Q: A tyrosine on a target helix meets both a helix and the loops of this 64-residue minibinder. The target is a DUF2247 family protein from Pantoea.

Target sequence: MSNSKLNLLKKLQWLDWGTLYMGAKGLPDVTVDPADISDYACSQINEVDGANDVFISVAELAYCDAISDETLKHLERLAEWDNIDIQLSARKWRLVAFMKLLDDLNDDYIYALLDLNIFWNQWKGSDTPDVVQGVGNNMTPSEFYSMDNFKEVMLKNKKWIDEETNAIHIAMKQH

Starting binder: PKYKKQKAQDFVEAVEYMTKFFIKAKGGKYYLRAENDDGTKYYEILKVAYVWIAQNIPGVVILN

In silico complex, binder last:
Amino acid sequence: MSNSKLNLLKKLQWLDWGTLYMGAKGLPDVTVDPADISDYACSQINEVDGANDVFISVAELAYCDAISDETLKHLERLAEWDNIDIQLSARKWRLVAFMKLLDDLNDDYIYALLDLNIFWNQWKGSDTPDVVQGVGNNMTPSEFYSMDNFKEVMLKNKKWIDEETNAIHIAMKQH
Amino acid sequence: PKYKKQKAQDFVEAVEYMTKFFIKAKGGKYYLRAENDDGTKYYEILKVAYVWIAQNIPGVVILN
Repeated sequence: MSNSKLNLLKKLQWLDWGTLYMGAKGLPDVTVDPADISDYACSQINEVDGANDVFISVAELAYCDAISDETLKHLERLAEWDNIDIQLSARKWRLVAFMKLLDDLNDDYIYALLDLNIFWNQWKGSDTPDVVQGVGNNMTPSEFYSMDNFKEVMLKNKKWIDEETNAIHIAMKQH
Repeated sequence: PKYKKQKAQDFVEAVEYMTKFFIKAKGGKYYLRAENDDGTKYYEILKVAYVWIAQNIPGVVILN
């Protein structure tokens, strides 16, 4: 069964130990299967030095058949060894999850606004962008669930995708 | 009671004018009972509407 969000990470060349760790640890509506981990580990096994702690962890993950506490410890350690920013890894997942949400957005603009509200509520945190205006911003339900507001919300969210993609690329170039 | 399928505009009207919300998930389907002083309406609703109501309507009652 295809994991469309993980496939989008692969296309962006963002699949690494950090994104596997954060996806396996748990994020809103994100899944990582044991096969996703073992496939990536197999792709990395010839890139590590033999007989050290890194090689052992990669080899263990290549045989991954379940997401256990031990699996998560190996992923975390490998991300640490590669000096991967796990906060940035979560941002990568948020972006690809949002891109996928837009691909699958309800054709009815009212239900599409509900999808957007649900997404940003699920991903709410200190770095949540100001891209969805809710009822609590002195809008009535009729004003919020209008075609005019939907167009404005979509413009803001699409602009945020471009900005967040660039911000992630810049952050990856910084150590 | 007979549940009719909620159209998207019915959802907006419910959020604007109804005061009591009862939701139920059963058998892969989702249901809303919405009440105000004028009466009660019963809807079969989409999952997205069920989730949104559960997250955003103060005092919503989730039925078994």

How do they fit together?

A: That tyrosine is the target's Y111, touched by the binder's Q6, A8, L46 and V48. Binder helix 1 lies across target I110, L114, P141, S142 and Y145, while helix 2 covers L114, D115, N117, I118 and N121. All structures and binding outcomes here are computed, not measured. Each round swaps binder residues in the baseline, the best design so far.

Q: Would F11E with E16L strengthen the binder's grip?

A: No, the predicted grip is far weaker. In helix 1, F11 rests against target L114 and Y145, and E16 hydrogen-bonds to S142. The variant has no reliable pose. A charge among greasy neighbors and a lost hydrogen bond are both plausible causes.

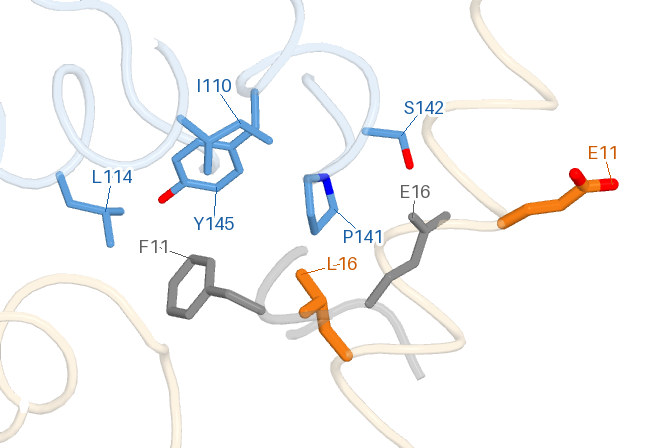
F11E and E16L laid onto the earlier pose near L114, S142 and Y145, with old side chains gray, new ones orange and target residues blue. Throughout, dashed lines are the polar contacts of just the one model drawn; a bond that most other predictions lack is treated as absent in the text.

Q: Weaker or stronger: the binder with A8S?

A: Much stronger, by prediction. Serine keeps alanine's helix 1 contacts with target I110 and Y111 and adds a hydrogen bond to D108. A small hydroxyl seems to reach the carboxylate without crowding its neighbors. A8S enters the baseline.

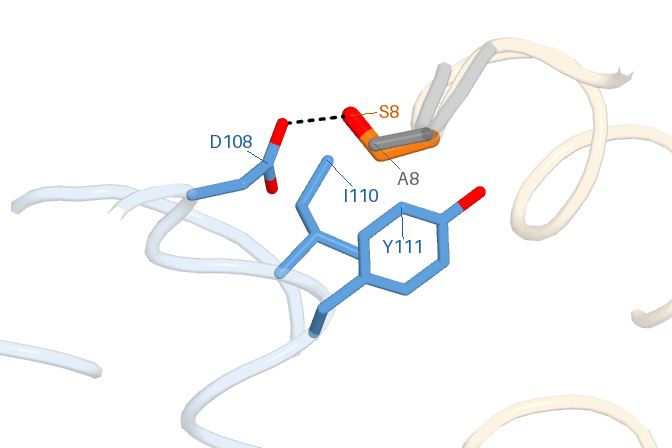
A8S beside target D108, I110 and Y111.

Q: Does L46P weaken or strengthen binding?

A: It sharply weakens predicted binding. This loop position still touches target Y111, and new contacts appear elsewhere, but binder Q6 loses its backbone hydrogen bond to Y111, V15 leaves P141, and E16 releases S142. Proline's rigid backbone may shift how the whole binder sits.

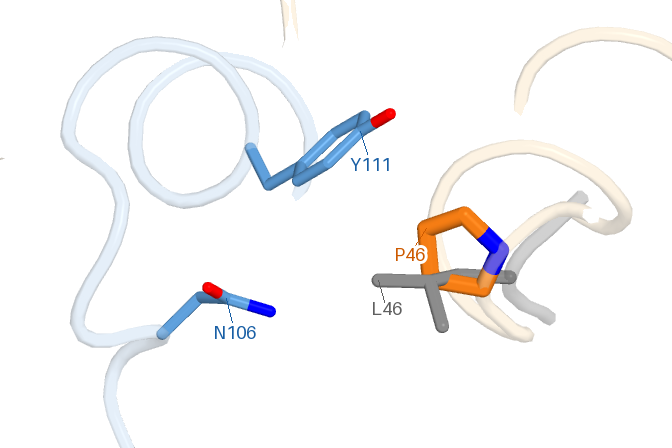
L46P near target N106 and Y111.

Q: What's the binding outcome of Q6M with K26D?

A: A predicted improvement, and both are carried forward. Loop position 6 keeps its backbone hydrogen bond to target Y111, and position 26, in strand 1, makes no steady target contact before or after. Binder W52 and N56 gain hydrogen bonds to N117 and N121, so the benefit looks indirect, and neither swap can claim it alone.

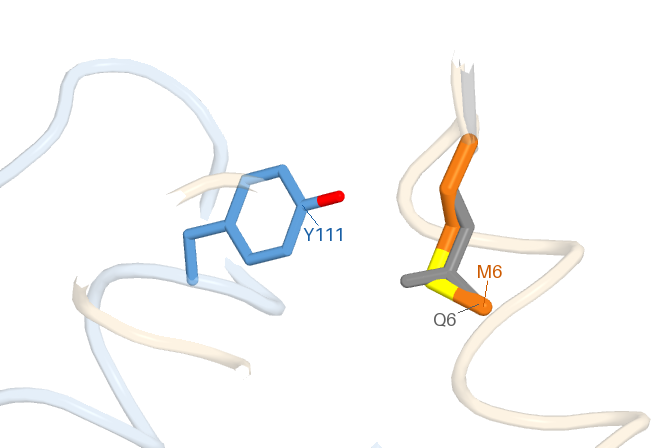
Q6M beside target Y111.

Q: Does F11Y improve complementarity at the interface?

A: No, modelled binding worsens greatly. Tyrosine keeps the contacts with target L114 and Y145 and even hydrogen-bonds to Y145. But binder W52 loses N117, and Q55 no longer leans on I118. Accommodating the hydroxyl may disturb helix 2.

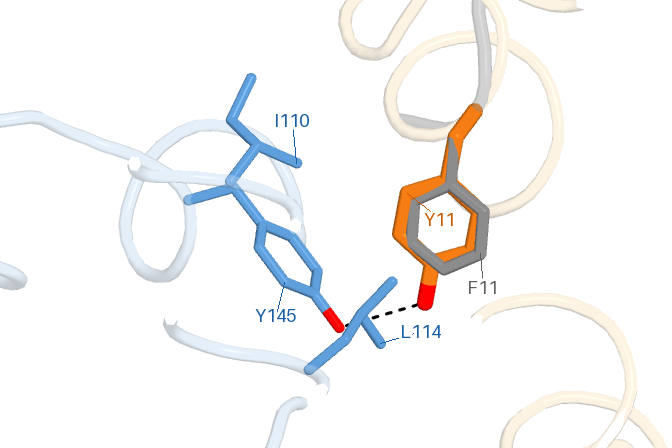
F11Y among target I110, L114 and Y145.

Q: Would L46M with V51Y tighten the binder's hold?

A: No, the predicted hold weakens. Methionine still meets target Y111, but the tyrosine in helix 2 only grazes I118, which valine sits against, and binder W52 loses packing with N117. The ring may be too bulky, though the swaps aren't tested separately.

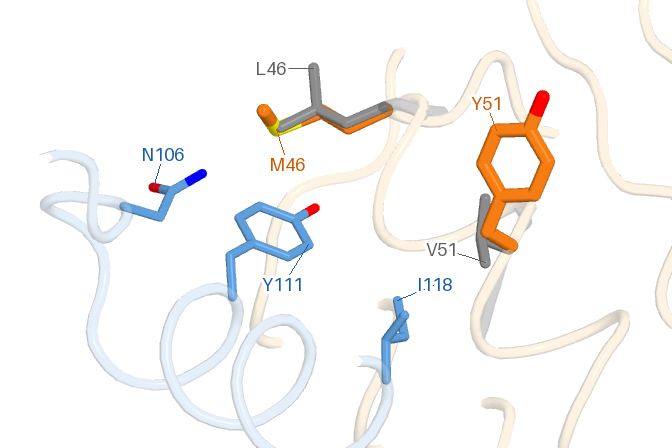
L46M and V51Y near target Y111 and I118.

Q: Weaker or stronger: the binder with F11L?

A: Weaker, in the prediction. Leucine keeps target L114 but loses Y145, and binder N56 drops its hydrogen bond to N121. The shorter side chain apparently leaves Y145 less well covered.

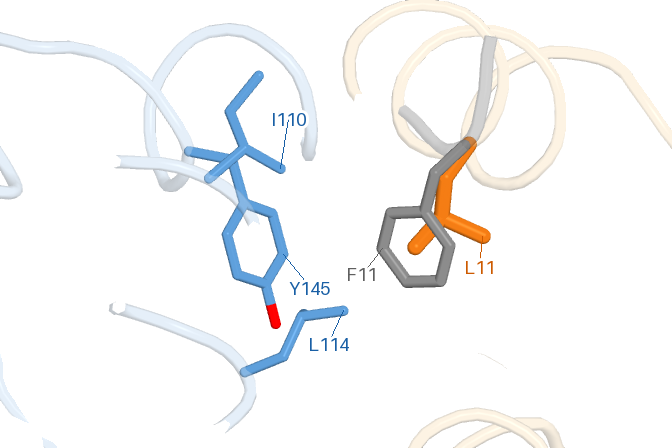
F11L among target I110, L114 and Y145.

Q: Does F11Y with N56A weaken or strengthen binding?

A: It weakens predicted binding greatly, and no dependable pose emerges. Alanine can't make the hydrogen bond from helix 2 to target N121, but F11Y already fares badly alone, so the cost of N56A is unclear.

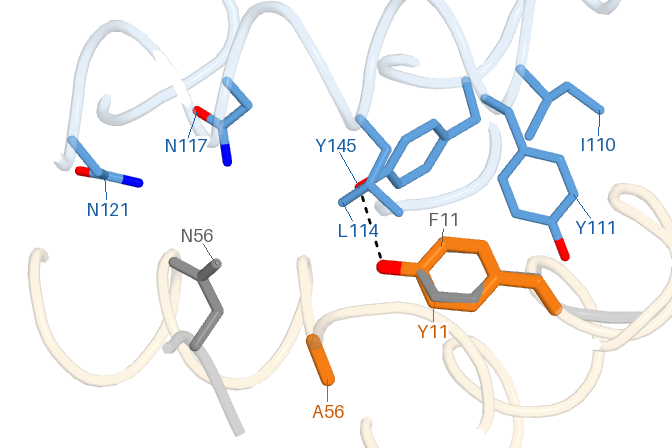
F11Y and N56A with target L114, N117, N121 and Y145.

Q: What's the binding outcome of L46N with V51T?

A: A computed improvement, and both join the baseline. Asparagine still lies against target Y111, and threonine against I118. The unchanged contacts don't explain the gain. Polar groups may suit these spots if they are partly exposed, and threonine preserves valine's branched shape.

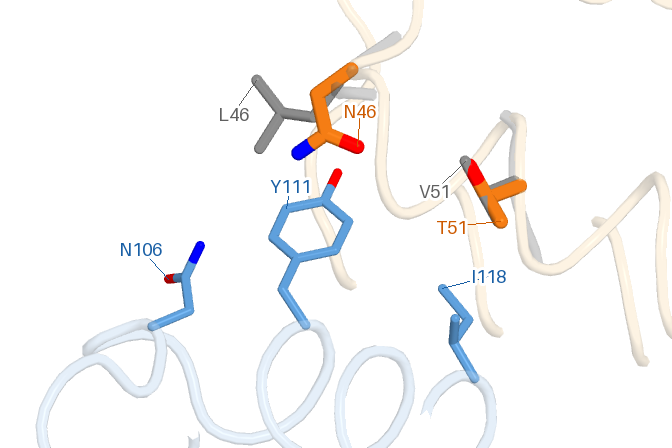
L46N and V51T near target Y111 and I118.

Q: Does F11I with E16Y improve the fit to the target?

A: No, predicted binding gets much worse. Isoleucine touches target L114 but not Y145, and tyrosine gives up glutamate's hold on P141 and S142. Binder N56 gains a hydrogen bond to N117, which seems too little to offset a loosened helix 1.

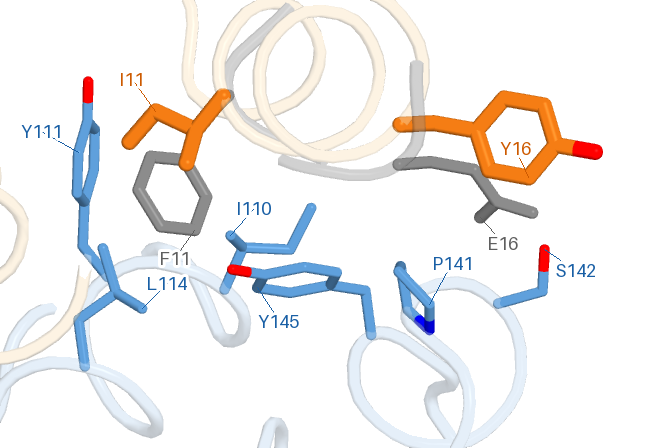
F11I and E16Y with target L114, P141, S142 and Y145.

Q: Would V48F with T51V strengthen the grip?

A: No, the modelled grip is far weaker, with no trustworthy pose. In helix 2, V48 nestles against target L114 and D115, and T51 against I118. Earlier baselines accommodate valine at 51, so crowding by phenylalanine is the likelier cause.

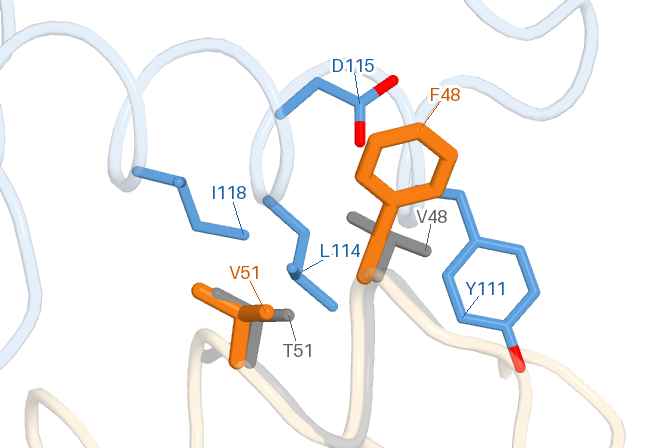
V48F and T51V near target L114, D115 and I118.

Q: Weaker or stronger: the binder with Q9M and Q55M?

A: Weaker, as predicted. Position 9 in helix 1 still touches target I110. In helix 2, M55 contacts I118 and N121 but can't reproduce glutamine's hydrogen bond to N121. Binder V15 also loses P141, and E16 its bond to S142, so lost polar anchoring may contribute.

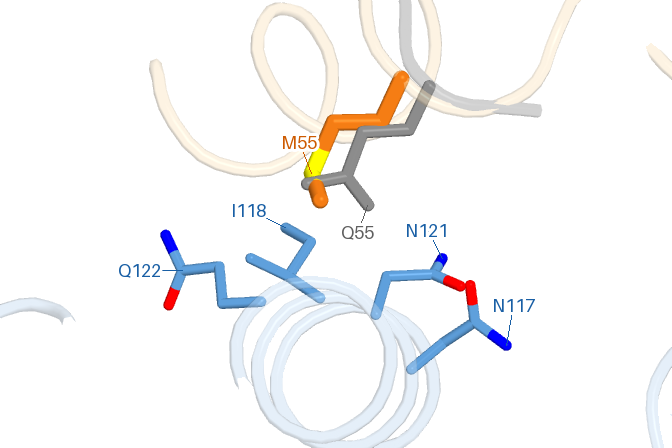
Q55M near target I118 and N121.

Q: Does M6H with E16I weaken or strengthen binding?

A: It weakens computed binding by a wide margin. Histidine rests on and hydrogen-bonds to target Y111, which M6 by now only brushes. Isoleucine keeps P141 but can't bond to S142, while binder Q9 leaves I110 and V15 leaves P141. The gains at Y111 apparently don't cover those losses.

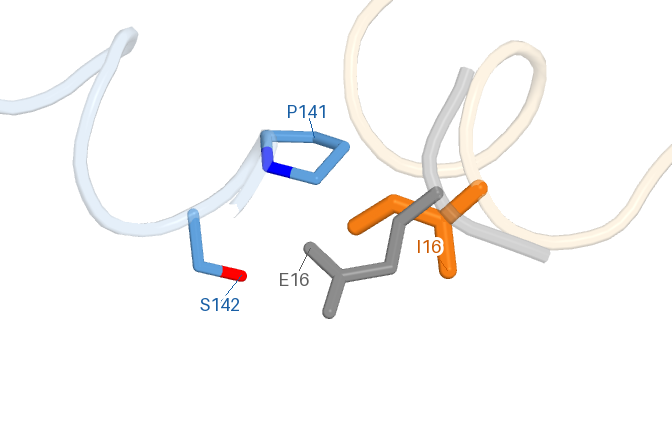
E16I beside target P141 and S142.

Q: What's the binding outcome of F11V with V15I?

A: No meaningful shift is predicted, so the baseline stays. V11 trades target L114 and Y145 for Y111, while I15, one helical turn along, keeps P141 and picks up Y145. The larger residue at 15 may cover what the smaller one at 11 exposes.

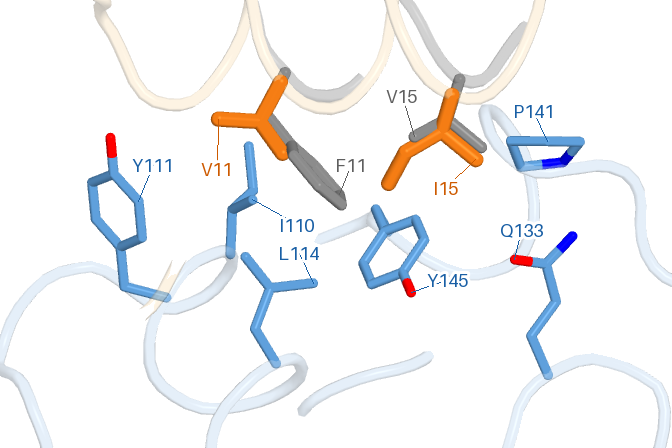
F11V and V15I among target Y111, L114, P141 and Y145.

Q: Does S8Y with N56H improve complementarity?

A: No, predicted binding worsens sharply, and the pose becomes uncertain. The swaps replace the binder's hydrogen-bond partners for target D108 and N121. Tyrosine probably overfills serine's space beside I110 and Y111, though histidine may share the blame.

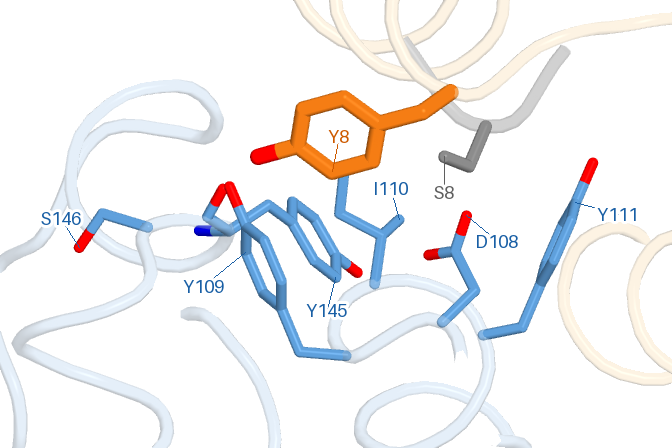
S8Y laid onto the earlier pose near target D108, I110 and Y111.

Q: Would V12T strengthen the binder's hold?

A: No, the predicted hold is much weaker. Threonine still touches target I110 and Y145 from helix 1, but binder Q9 loses I110 and V15 loses P141. A hydroxyl is probably costly between those hydrophobic neighbors, even with valine's shape retained.

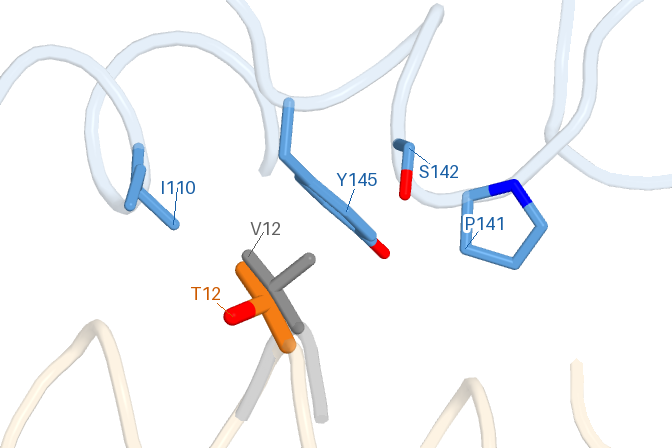
V12T among target I110, P141 and Y145.

Q: Weaker or stronger: the binder with Q9M and V12A?

A: Far weaker, in the model. Alanine keeps target Y145 but loses I110, which M9 now scarcely reaches, and binder V15 comes off P141. Position 12 may need valine's bulk as well as its greasiness, though Q9M complicates that reading.

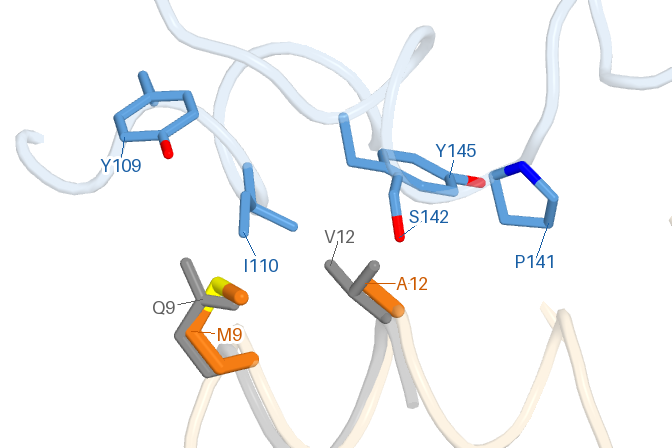
Q9M and V12A near target I110, P141 and Y145.

Q: Does V15L with E16Q weaken or strengthen binding?

A: Neither; predicted binding is steady, and the baseline stands. Leucine adds target Y145 to P141, while binder Q9 loses I110. Glutamine keeps P141 and hydrogen-bonds to S142, including its backbone, suggesting that hydrogen bonding matters more than charge at 16.

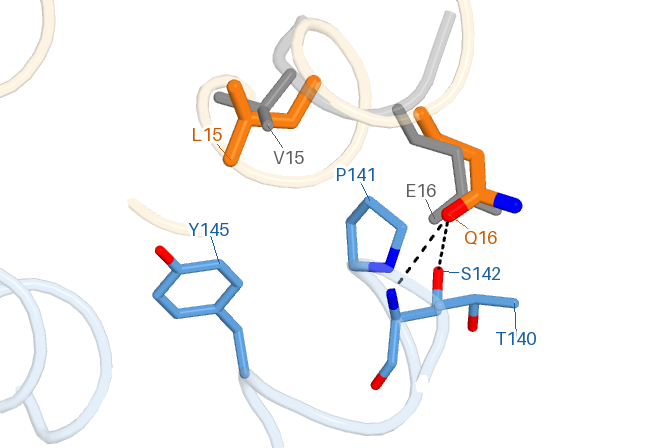
V15L and E16Q beside target P141, S142 and Y145.

Q: What's the binding outcome of S8K?

A: A large predicted reduction, with no credible pose. Lysine might seem a natural partner for target D108, but serine sits close against I110 and Y111, where a long, charged side chain probably doesn't fit.

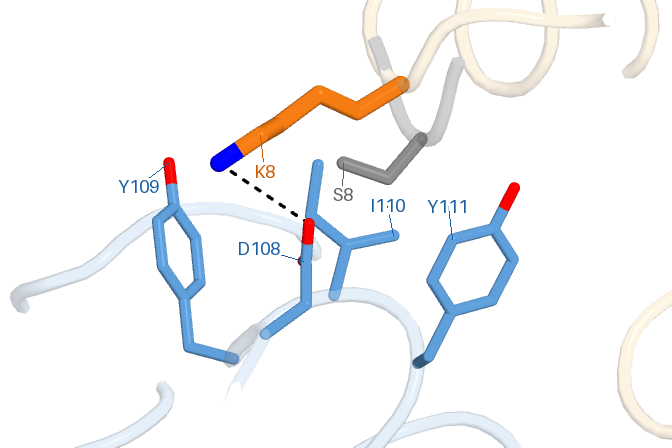
S8K near target D108, I110 and Y111.

Q: Which design comes out best overall?

A: The one carrying Q6M, A8S, K26D, L46N and V51T. It is predicted to bind far better than the start, with a confidently modelled interface.

Final binder: PKYKKMKSQDFVEAVEYMTKFFIKADGGKYYLRAENDDGTKYYEINKVAYTWIAQNIPGVVILN

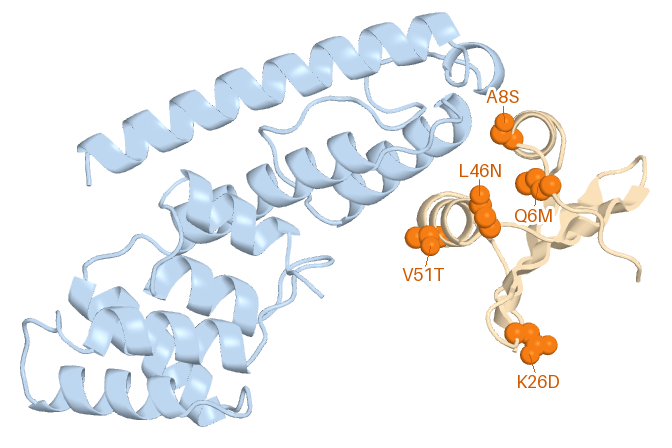
The final complex, with the target pale blue, the binder pale orange and side chains that differ from the start as orange spheres.

Q: What does this target want from a binder?

A: In helix 1, the predictions favor a small hydrogen-bonding residue at 8, with serine reaching target D108, and hydrophobic cover for I110, L114, P141 and Y145 from binder F11, V12 and V15. Valine at 11 is tolerated alongside isoleucine at 15. Position 16 appears to need a hydrogen-bond partner for S142, either glutamate or, as tried with V15L, glutamine.

Elsewhere they favor compact V48 against target L114 and D115, the polar pair N46 and T51 against Y111 and I118, and Q55 and N56 bonding to N121. Binder W52 spans L114, N117 and I118, though no swap tests it.

They disfavor long or bulky residues at 8, tyrosine at 11, threonine at 12 and proline at 46. Judging only from paired swaps, it also seems best to avoid charge at 11, alanine at 12, greasy residues at 16 and 55, and aromatic rings at 48 and 51.